Designing an antibody against a DUF2829 protein

How does an antibody grip a surface where acidic side chains sit among glycines, serines and scattered hydrophobic groups? Charges need partners when they leave water, while glycine offers only backbone to hold. This site on a DUF2829 domain-containing protein from Eubacteriales poses both problems. All structures and outcomes here are computational predictions, and none has been measured.

Target sequence: MQQVLIIPVLLEERRMRPYSTYLSYKNIEQRMIHMTFEQILPELKAGKKVIRNGWSGAELYVKLVGEGQHDGEKLNPYFLINVSGEGYTVFSPTVCDILADDWKIIE

Starting antibody variable domains: VH: QVHLVQSGAEVKKPGASVKVSCKASGYTFTNAEMHWVRQAPGQRLEWMGWISPEENIIRYSQKFQDRVTITRDTSASTAYMELSSLRSEDTAVYYCALDIFFSSGRISVIWGQGTMVTVSS VL: DIVMTQSPDSLAVSLGERATINCKSSQNLLKPITGRQKVAWYQQKPGQPPKLLFYWASNRASGVPDRFSGSGSGTDFTLTISSLQAEDVAVYYCHQSGTGLDTFGGGTKVEIK

Predicted structure:
């Protein structure tokens, strides 16, 4: 995704990030912040982190924890949300979250 | 036991920059946040920003975002706060604070000893 | 920015009496996804860094005496010292983490009357 395409267009919002030009990404960035849950679910399965654009800003990201084991028993996958000032909590998407179209990928 | 040790006091002239370090010991960085907070003499606590020690997440107070840079060196277990274009109003004690989030749901907050930065002509 | 308004600015209380400190936020601090009230309370004695007393409004930090209690929800939060001790003389700050851009209240100085 990002190796070829790091752009410094929004340098003020990205002061901690070096370089590159983001103007050529404007249309891609808007598409990436208007994704449906269906569109981001494969990215979660691939290990990417996602967030809803409409959340208040304390929500940092959601990730999928894949299948695991406990005492030899297989554990089902689940989502975690990282929230500023709280750490990780299990994330259970609501119907509104599943039907939302303001998901975006973070990386 | 977790400890945060900050760099020593500094005296700066207006227009200069200062970089305060905060070294963590006795802590393996996992789910945590390193915050920077300042306090001018006789004044309230003032939040400046935070950095995730393990991840590339940084947030800045809107008041300071044009002048503050928060960074880390994970190999040295050290975070840094740099404040540029110093004014006399920036005279304060600068603290680092580490929020540690345990799997039990408990939070621990560890504070550094503070670093006095004096800005005078 | 969320404004945290503490009252009173200073408070003189006799030993063994109740001290009550209020904090009001400009926005609701409940995080719906987690159900947590994103408020903390700190105690600061002269020449020392702050010490965490409560997080998420009412969760007691390790080592905090039982005479301290934290309560509140939404926009209104309270720190109470049920029986003031000499070692409780300090400045107390509320703090919010509701948006990922934190703020402190103005502080309340607690003194012995």
């Amino acid at each position: 995704m990002q190796q070829v395409l790091i752009i410094p267009v929004l340098l003020e919002e990205r002061r901690m990030r070096p370089y590159s030009t983001y103007l050529s990404y404007k249309n891609i960035e808007q598409r990436m912040i208007h994704m449906t849950f269906e569109q981001i679910l494969p990215e979660l399965k691939a290990g990417k982190k996602v967030i809803r654009n409409g959340w208040s800003g304390a929500e940092l990201y959601v990730k999928l924890v894949g299948e695991g084991q406990h005492d030899g028993e297989k554990l089902n996958p689940y989502f975690l949300i990282n929230v500023s000032g709280e750490g990780y909590t299990v994330f259970s998407p609501t119907v509104c979250d599943i039907l939302a179209d303001d998901w975006k990928i973070i990386e | 036991q977790v400890h945060l040790v900050q760099s020593g006091a500094e005296v700066k002239k207006p227009g200069a920059s200062v970089k305060v370090s905060c070294k963590a010991s006795g802590y393996t960085f996992t789910n945590a946040e390193m915050h920077w907070v300042r306090q001018a003499p006789g004044q309230r606590l003032e939040w400046m920003g935070w950095i995730s020690p393990e991840e590339n997440i940084i947030r800045y107070s809107q008041k300071f975002q044009d002048r503050v840079t928060i960074t880390r060196d994970t190999s040295a277990s050290t975070a840094y706060m740099e404040l540029s274009s110093l004014r006399s109003e920036d005279t304060a004690v600068y603290y680092c604070a580490l929020d540690i989030f345990f799997s039990s749901g408990r939070i621990s907050v560890i504070w550094g000893q503070g670093t006095m930065v004096t800005v005078s002509s | 920015d969320i404004v945290m308004t503490q009252s009173p600015d200073s408070l003189a209380v006799s030993l063994g009496e109740r001290a009550t400190i209020n904090c009001k936020s400009s926005q609701n601090l409940l995080k719906p996804i987690t159900g947590r009230q994103k408020v903390a309370w700190y105690q600061q004695k002269p020449g020392q860094p702050p010490k965490l007393l409560f997080y998420w409004a009412s969760n007691r930090a390790s080592g905090v005496p039982d005479r301290f209690s934290g309560s509140g929800s939404g926009t209104d939060f309270t720190l109470t010292i049920s029986s003031l001790q000499a070692e409780d003389v300090a400045v107390y700050y509320c703090h919010q983490s509701g948006t990922g851009l934190d703020t402190f209240g103005g502080g309340t100085k607690v003194e012995i009357k």

Numbering runs sequentially along each chain. Each round alters the reference, the best design so far, and is judged against it.

1. What does heavy-chain p.Asp99Asn do to a CDR-H3 position with no steady hold on the target? The design ranks better and becomes the reference. Asn99 makes no lasting contact either, but the pose shifts and heavy-chain Trp50 gains a hydrogen bond to target Ser84. Removing a negative charge may help indirectly, by settling the loop or easing the approach to an acidic surface.

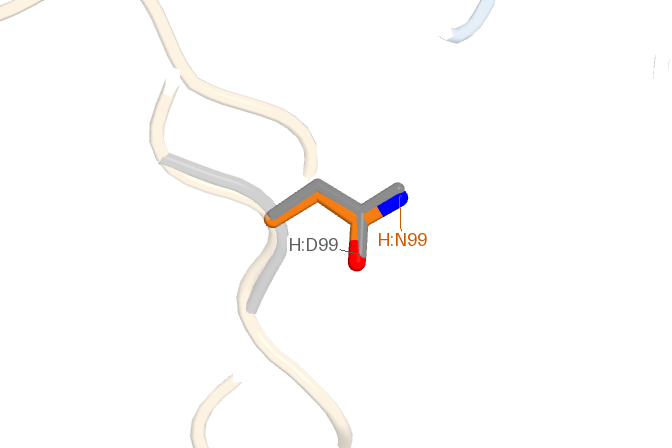
Heavy-chain p.Asp99Asn is shown with the old binder laid onto the new pose, the old side chain gray and the new orange; target residues, blue in close-ups, are too distant to appear here. These views use one predicted model apiece and draw its polar contacts as dashes; only those that persist from model to model count as bonds in the text.

2. Heavy-chain Phe101, in CDR-H3, lies against target Gly85, Glu86 and Gly87, so how does the larger ring of p.Phe101Trp fare? It ranks worse. Tryptophan keeps those neighbours, and heavy-chain Glu33 gains a hydrogen bond to target Ser84, but heavy-chain Trp50 loses its own. Packing against target Tyr88 and Glu59 also suffers, suggesting that the extra bulk disturbs the surrounding fit.

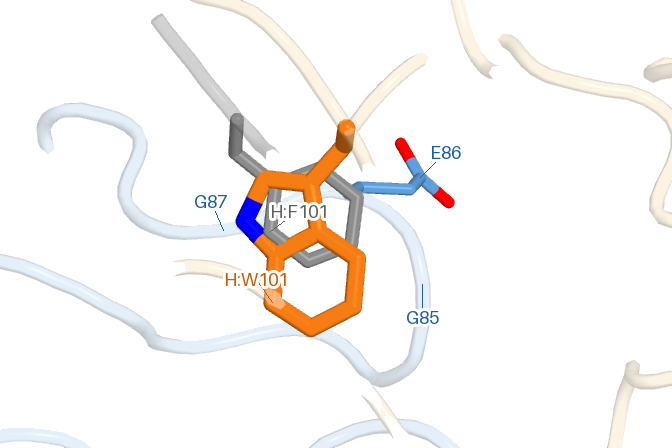
Heavy-chain p.Phe101Trp is shown with target Gly85, Glu86 and Gly87.

3. What follows from light-chain p.Arg36Lys in CDR-L1, where arginine forms a salt bridge with target Glu86 and a hydrogen bond with target Thr89? The ranking is essentially unchanged, and the reference keeps arginine. Lysine rests against Glu86 without either bond, so these particular bonds may add little, at least while a positive charge stays nearby.

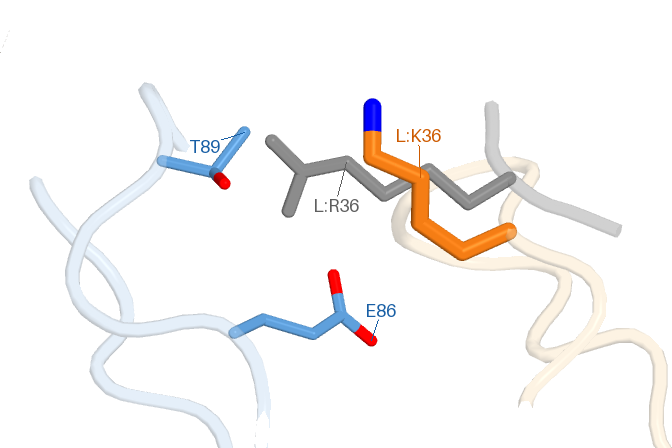
Light-chain p.Arg36Lys is shown with target Glu86 and Thr89.

4. Light-chain Lys31, in CDR-L1, hydrogen-bonds to target Ser56 and pairs with the charge of target Glu59; what happens with p.Lys31Leu? This design ranks better, and leucine is carried forward. In a shifted pose, Leu31 sits against target Ala58. The lysine's bonds disappear, as do the heavy-chain Trp50 bond to target Ser84 and some light-chain packing on target Glu59 and Thr89. A nonpolar contact with alanine may outweigh polar bonds that must compete with water.

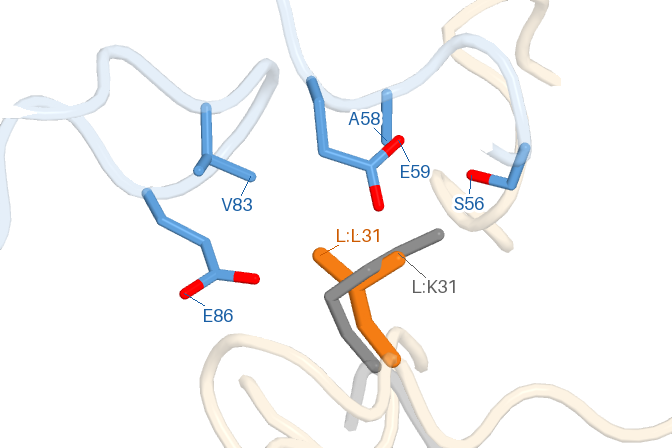
Light-chain p.Lys31Leu is shown with target Ser56, Ala58, Glu59, Val83 and Glu86.

5. How does light-chain p.Trp56Tyr affect CDR-L2, where tryptophan leans on target Glu86 and hydrogen-bonds to the backbone of target Gly85? The result ranks worse. Tyrosine still meets Glu86 but loses the backbone bond, and contacts regained elsewhere with target Ser84 and Glu59 do not compensate. Its hydroxyl probably cannot take up the position of the indole NH.

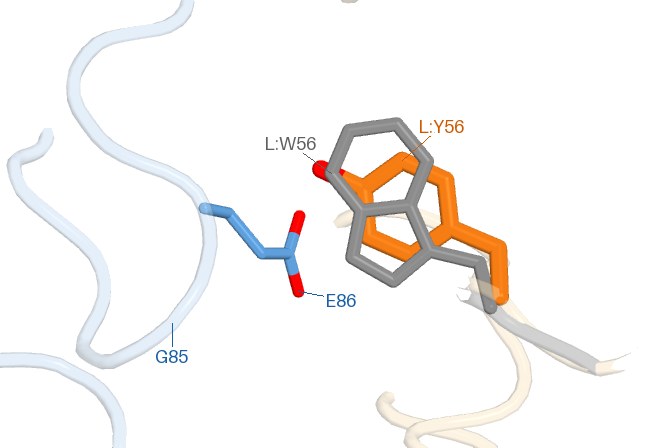
Light-chain p.Trp56Tyr is shown with target Gly85 and Glu86, the old binder laid onto the new pose.

6. Light-chain Lys38, in CDR-L1, makes a salt bridge to target Glu86 and a hydrogen bond to the backbone of target Ser84, so what comes of p.Lys38Asn? It ranks far worse. The antibody can no longer be placed reliably, leaving its contacts unknown. Asparagine, shorter and neutral, presumably lacks the reach and charge to serve both partners.

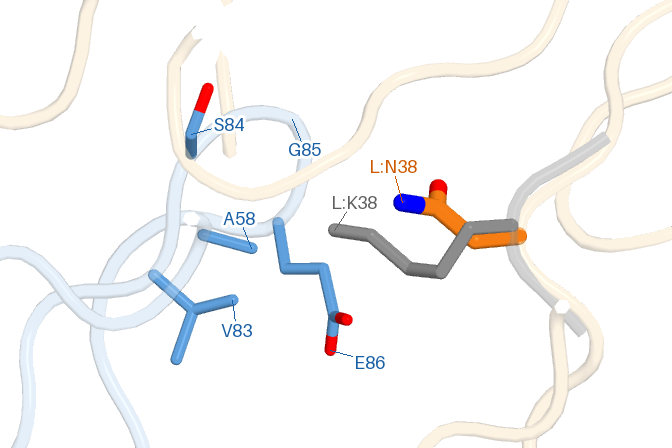
Light-chain p.Lys38Asn is laid onto the earlier pose, beside target Ala58, Val83, Ser84, Gly85 and Glu86.

7. What if light-chain p.Ile33Arg puts a charge where CDR-L1 touches target Trp55, Ile81 and Phe91? The variant ranks worse. Arginine retains those contacts, reaches target Glu59 and forms a salt bridge with target Asp97. The contacts alone do not explain the decline, though confining a long, charged side chain among hydrophobic groups may be costly.

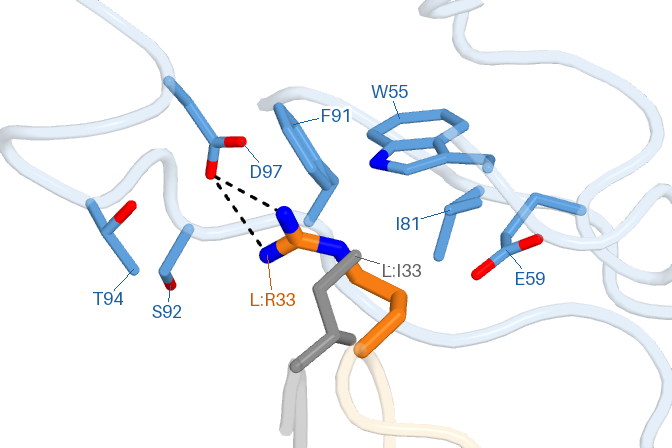
Light-chain p.Ile33Arg is shown with target Trp55, Glu59, Ile81, Phe91, Ser92, Thr94 and Asp97.

8. With light-chain Leu31 resting on target Ala58, what is the effect of p.Leu31Val? The design ranks far worse. Valine only grazes target Ala58, Glu59, Val83 and Glu86, although other light-chain residues pick up contacts. Being nonpolar seems insufficient here, and leucine's extra reach probably matters.

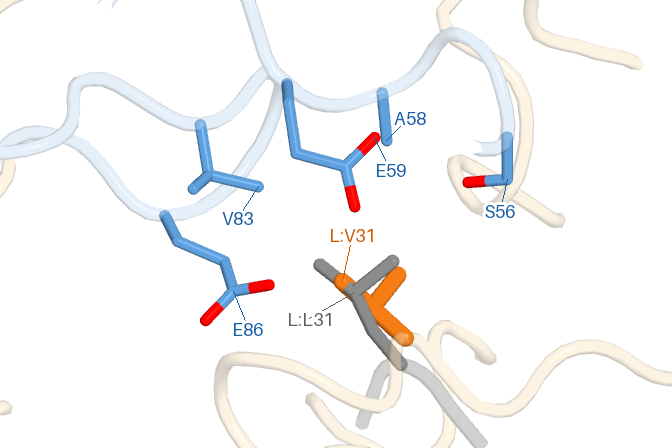
Light-chain p.Leu31Val is shown with target Ser56, Ala58, Glu59, Val83 and Glu86.

9. How does heavy-chain p.Phe101His compare with the phenyl ring that covers target Gly85 through Gly87? Histidine ranks far worse. It no longer reaches Gly87, heavy-chain Asn31 leaves target Tyr88, and light-chain Trp56 loses its bond to target Gly85. A smaller, more polar ring likely covers this stretch of backbone poorly.

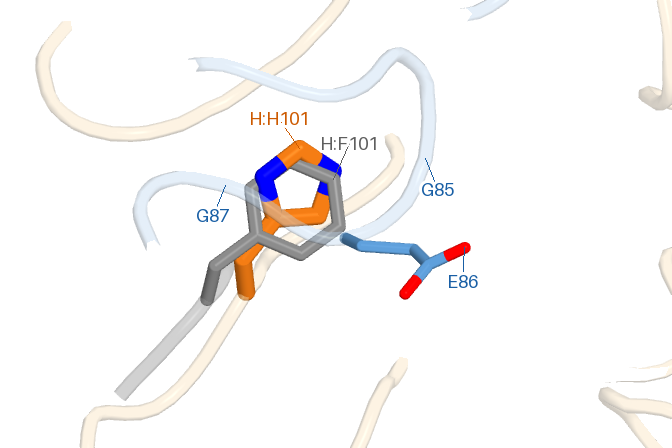
Heavy-chain p.Phe101His is shown with target Gly85, Glu86 and Gly87.

10. Heavy-chain Glu33, in CDR-H1, touches target Ser84 and hydrogen-bonds to the backbone of target Gly85; what does p.Glu33Met bring? The substitution ranks far worse, and no dependable arrangement of the complex emerges. Methionine has a similar length but no carboxylate, which points to the backbone hydrogen bond as the likely loss.

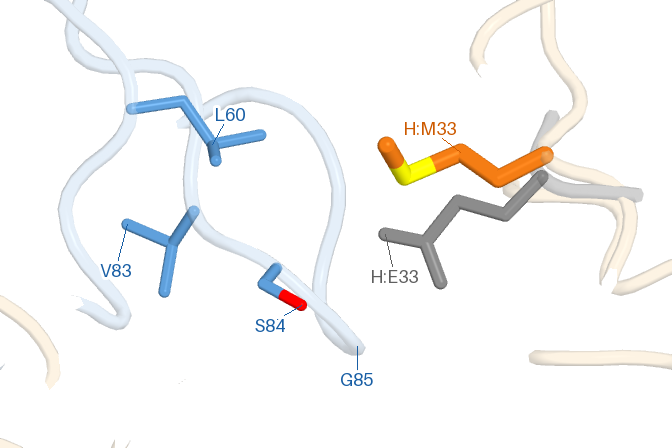
Heavy-chain p.Glu33Met is laid onto the earlier pose, beside target Leu60, Val83, Ser84 and Gly85.

11. And what of heavy-chain p.Glu33Leu, which replaces that same partner of target Ser84 and Gly85 with a branched hydrocarbon? It too ranks far worse, with a placement too uncertain to interpret. Neither nonpolar shape stands in for glutamate, strengthening the inference that this position needs a good hydrogen-bond acceptor.

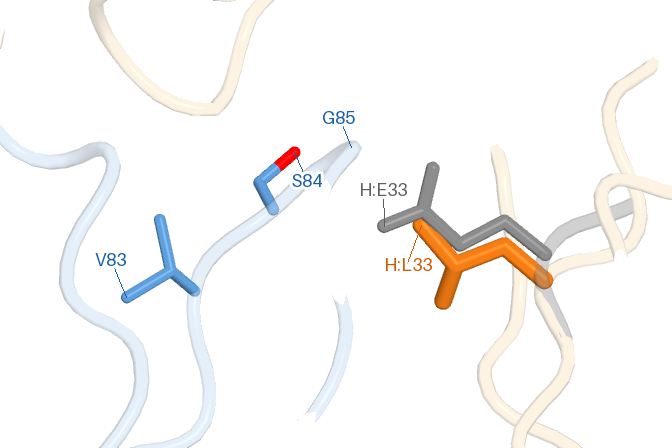
Heavy-chain p.Glu33Leu is shown with target Val83, Ser84 and Gly85.

12. What happens when heavy-chain p.Phe101Pro replaces the aromatic ring over target Gly85, Glu86 and Gly87? Proline ranks far worse. It keeps Glu86 and Gly87, but Gly85 loses both this contact and its bond to light-chain Trp56. New contacts elsewhere with target Ser56, Glu59 and Ser84 do not make up for it. Proline lacks a broad, flat face and may also distort the loop.

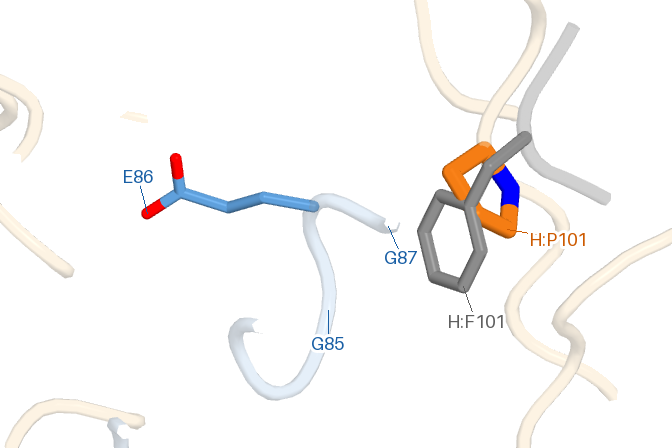
Heavy-chain p.Phe101Pro is shown with target Gly85, Glu86 and Gly87.

13. Light-chain Ile33 nestles against target Trp55, Ile81 and Phe91, so how does p.Ile33Phe perform? It ranks far worse. Phenylalanine keeps Ile81 and Phe91 but exchanges Trp55 for target Thr89. The rigid ring may be too large to sit where isoleucine does.

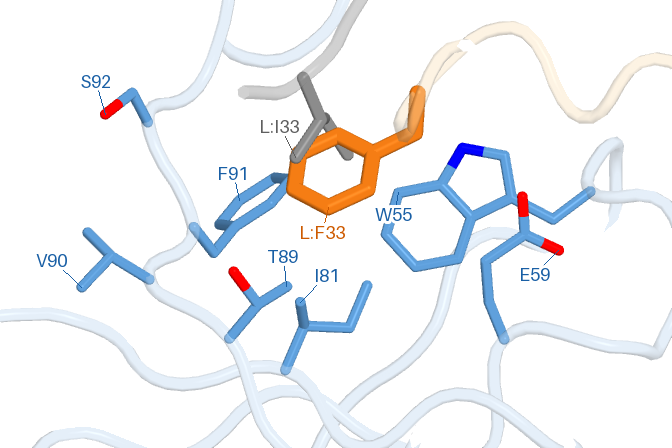
Light-chain p.Ile33Phe is shown with target Trp55, Glu59, Ile81, Thr89, Val90, Phe91 and Ser92.

14. What does light-chain p.Ile33Thr do at that same patch of target Trp55, Ile81 and Phe91? Threonine ranks better and joins the reference. It gives up Ile81 and Phe91, stays against Trp55, and both touches and hydrogen-bonds to target Glu59. Light-chain Leu31 also meets Glu59, and heavy-chain Trp50 regains its bond to target Ser84. A compact side chain with a hydroxyl appears to suit this boundary between aromatic and acidic groups.

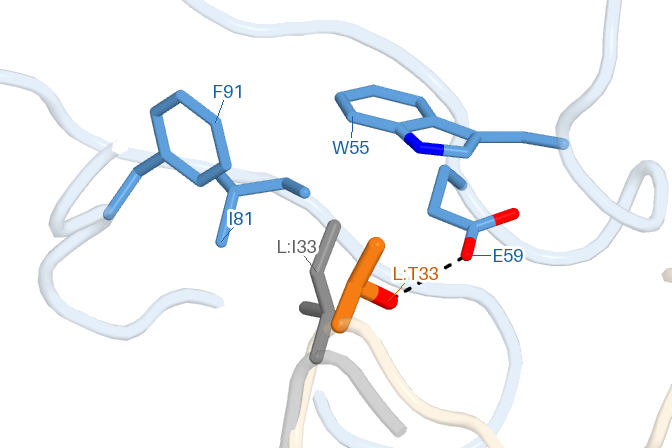
Light-chain p.Ile33Thr is shown with target Trp55, Glu59, Ile81 and Phe91.

15. Light-chain Ser97, in CDR-L3, only brushes target Ala58, Ser84 and Gly85; how does p.Ser97Tyr turn out? The design ranks far worse, so serine stays. Tyrosine presses against Gly85, the pose shifts, and heavy-chain Trp50 loses its bond to Ser84. There is probably too little room for a ring without displacing its neighbours.

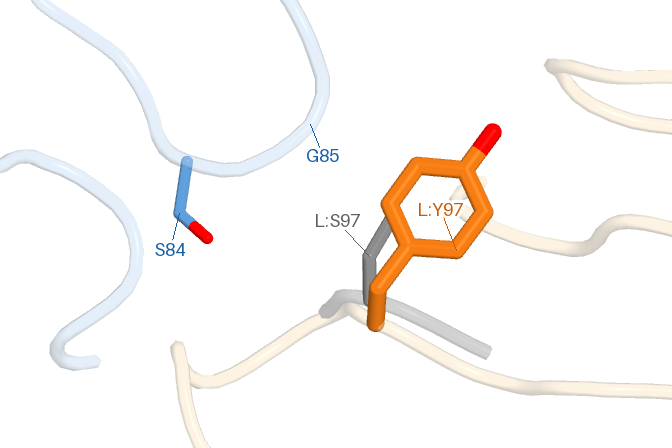
Light-chain p.Ser97Tyr is shown with target Ser84 and Gly85.

The best design is that of round 14, combining heavy-chain p.Asp99Asn with light-chain p.Lys31Leu/p.Ile33Thr. It ranks far better than the start, and its interface is predicted with confidence.

Final sequence: VH: QVHLVQSGAEVKKPGASVKVSCKASGYTFTNAEMHWVRQAPGQRLEWMGWISPEENIIRYSQKFQDRVTITRDTSASTAYMELSSLRSEDTAVYYCALNIFFSSGRISVIWGQGTMVTVSS VL: DIVMTQSPDSLAVSLGERATINCKSSQNLLLPTTGRQKVAWYQQKPGQPPKLLFYWASNRASGVPDRFSGSGSGTDFTLTISSLQAEDVAVYYCHQSGTGLDTFGGGTKVEIK

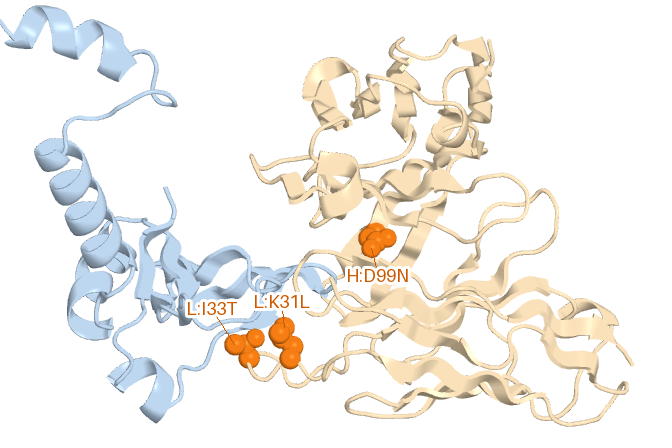
The whole final complex is shown with the target pale blue, the antibody pale orange and the substituted side chains as orange spheres.

The predictions favor a binder that closely matches the target's stretch from Ser84 to Gly87. On the heavy chain, that means a carboxylate at position 33 to accept a backbone hydrogen bond, and phenylalanine at 101 to cover the glycines. On the light chain, it means lysine at 38 for target Ser84 and Glu86, and tryptophan at 56 for the backbone of target Gly85. Light-chain position 36 accepts either arginine or lysine. Heavy-chain Trp50, Glu55 and Ile57 extend the modelled interface over target Leu60 and Tyr61, though their alternatives are untested.

Around this core, the predictions prefer neutral asparagine at heavy-chain 99, a nonpolar side chain with leucine's reach at light-chain 31, and a small hydrogen-bond donor at light-chain 33. They disfavor bulk at light-chain 33 and 97, and the removal of side chains that bond to the backbone of target Ser84 and Gly85. An extra salt bridge is no guarantee of a better rank, as size and placement appear to matter at least as much.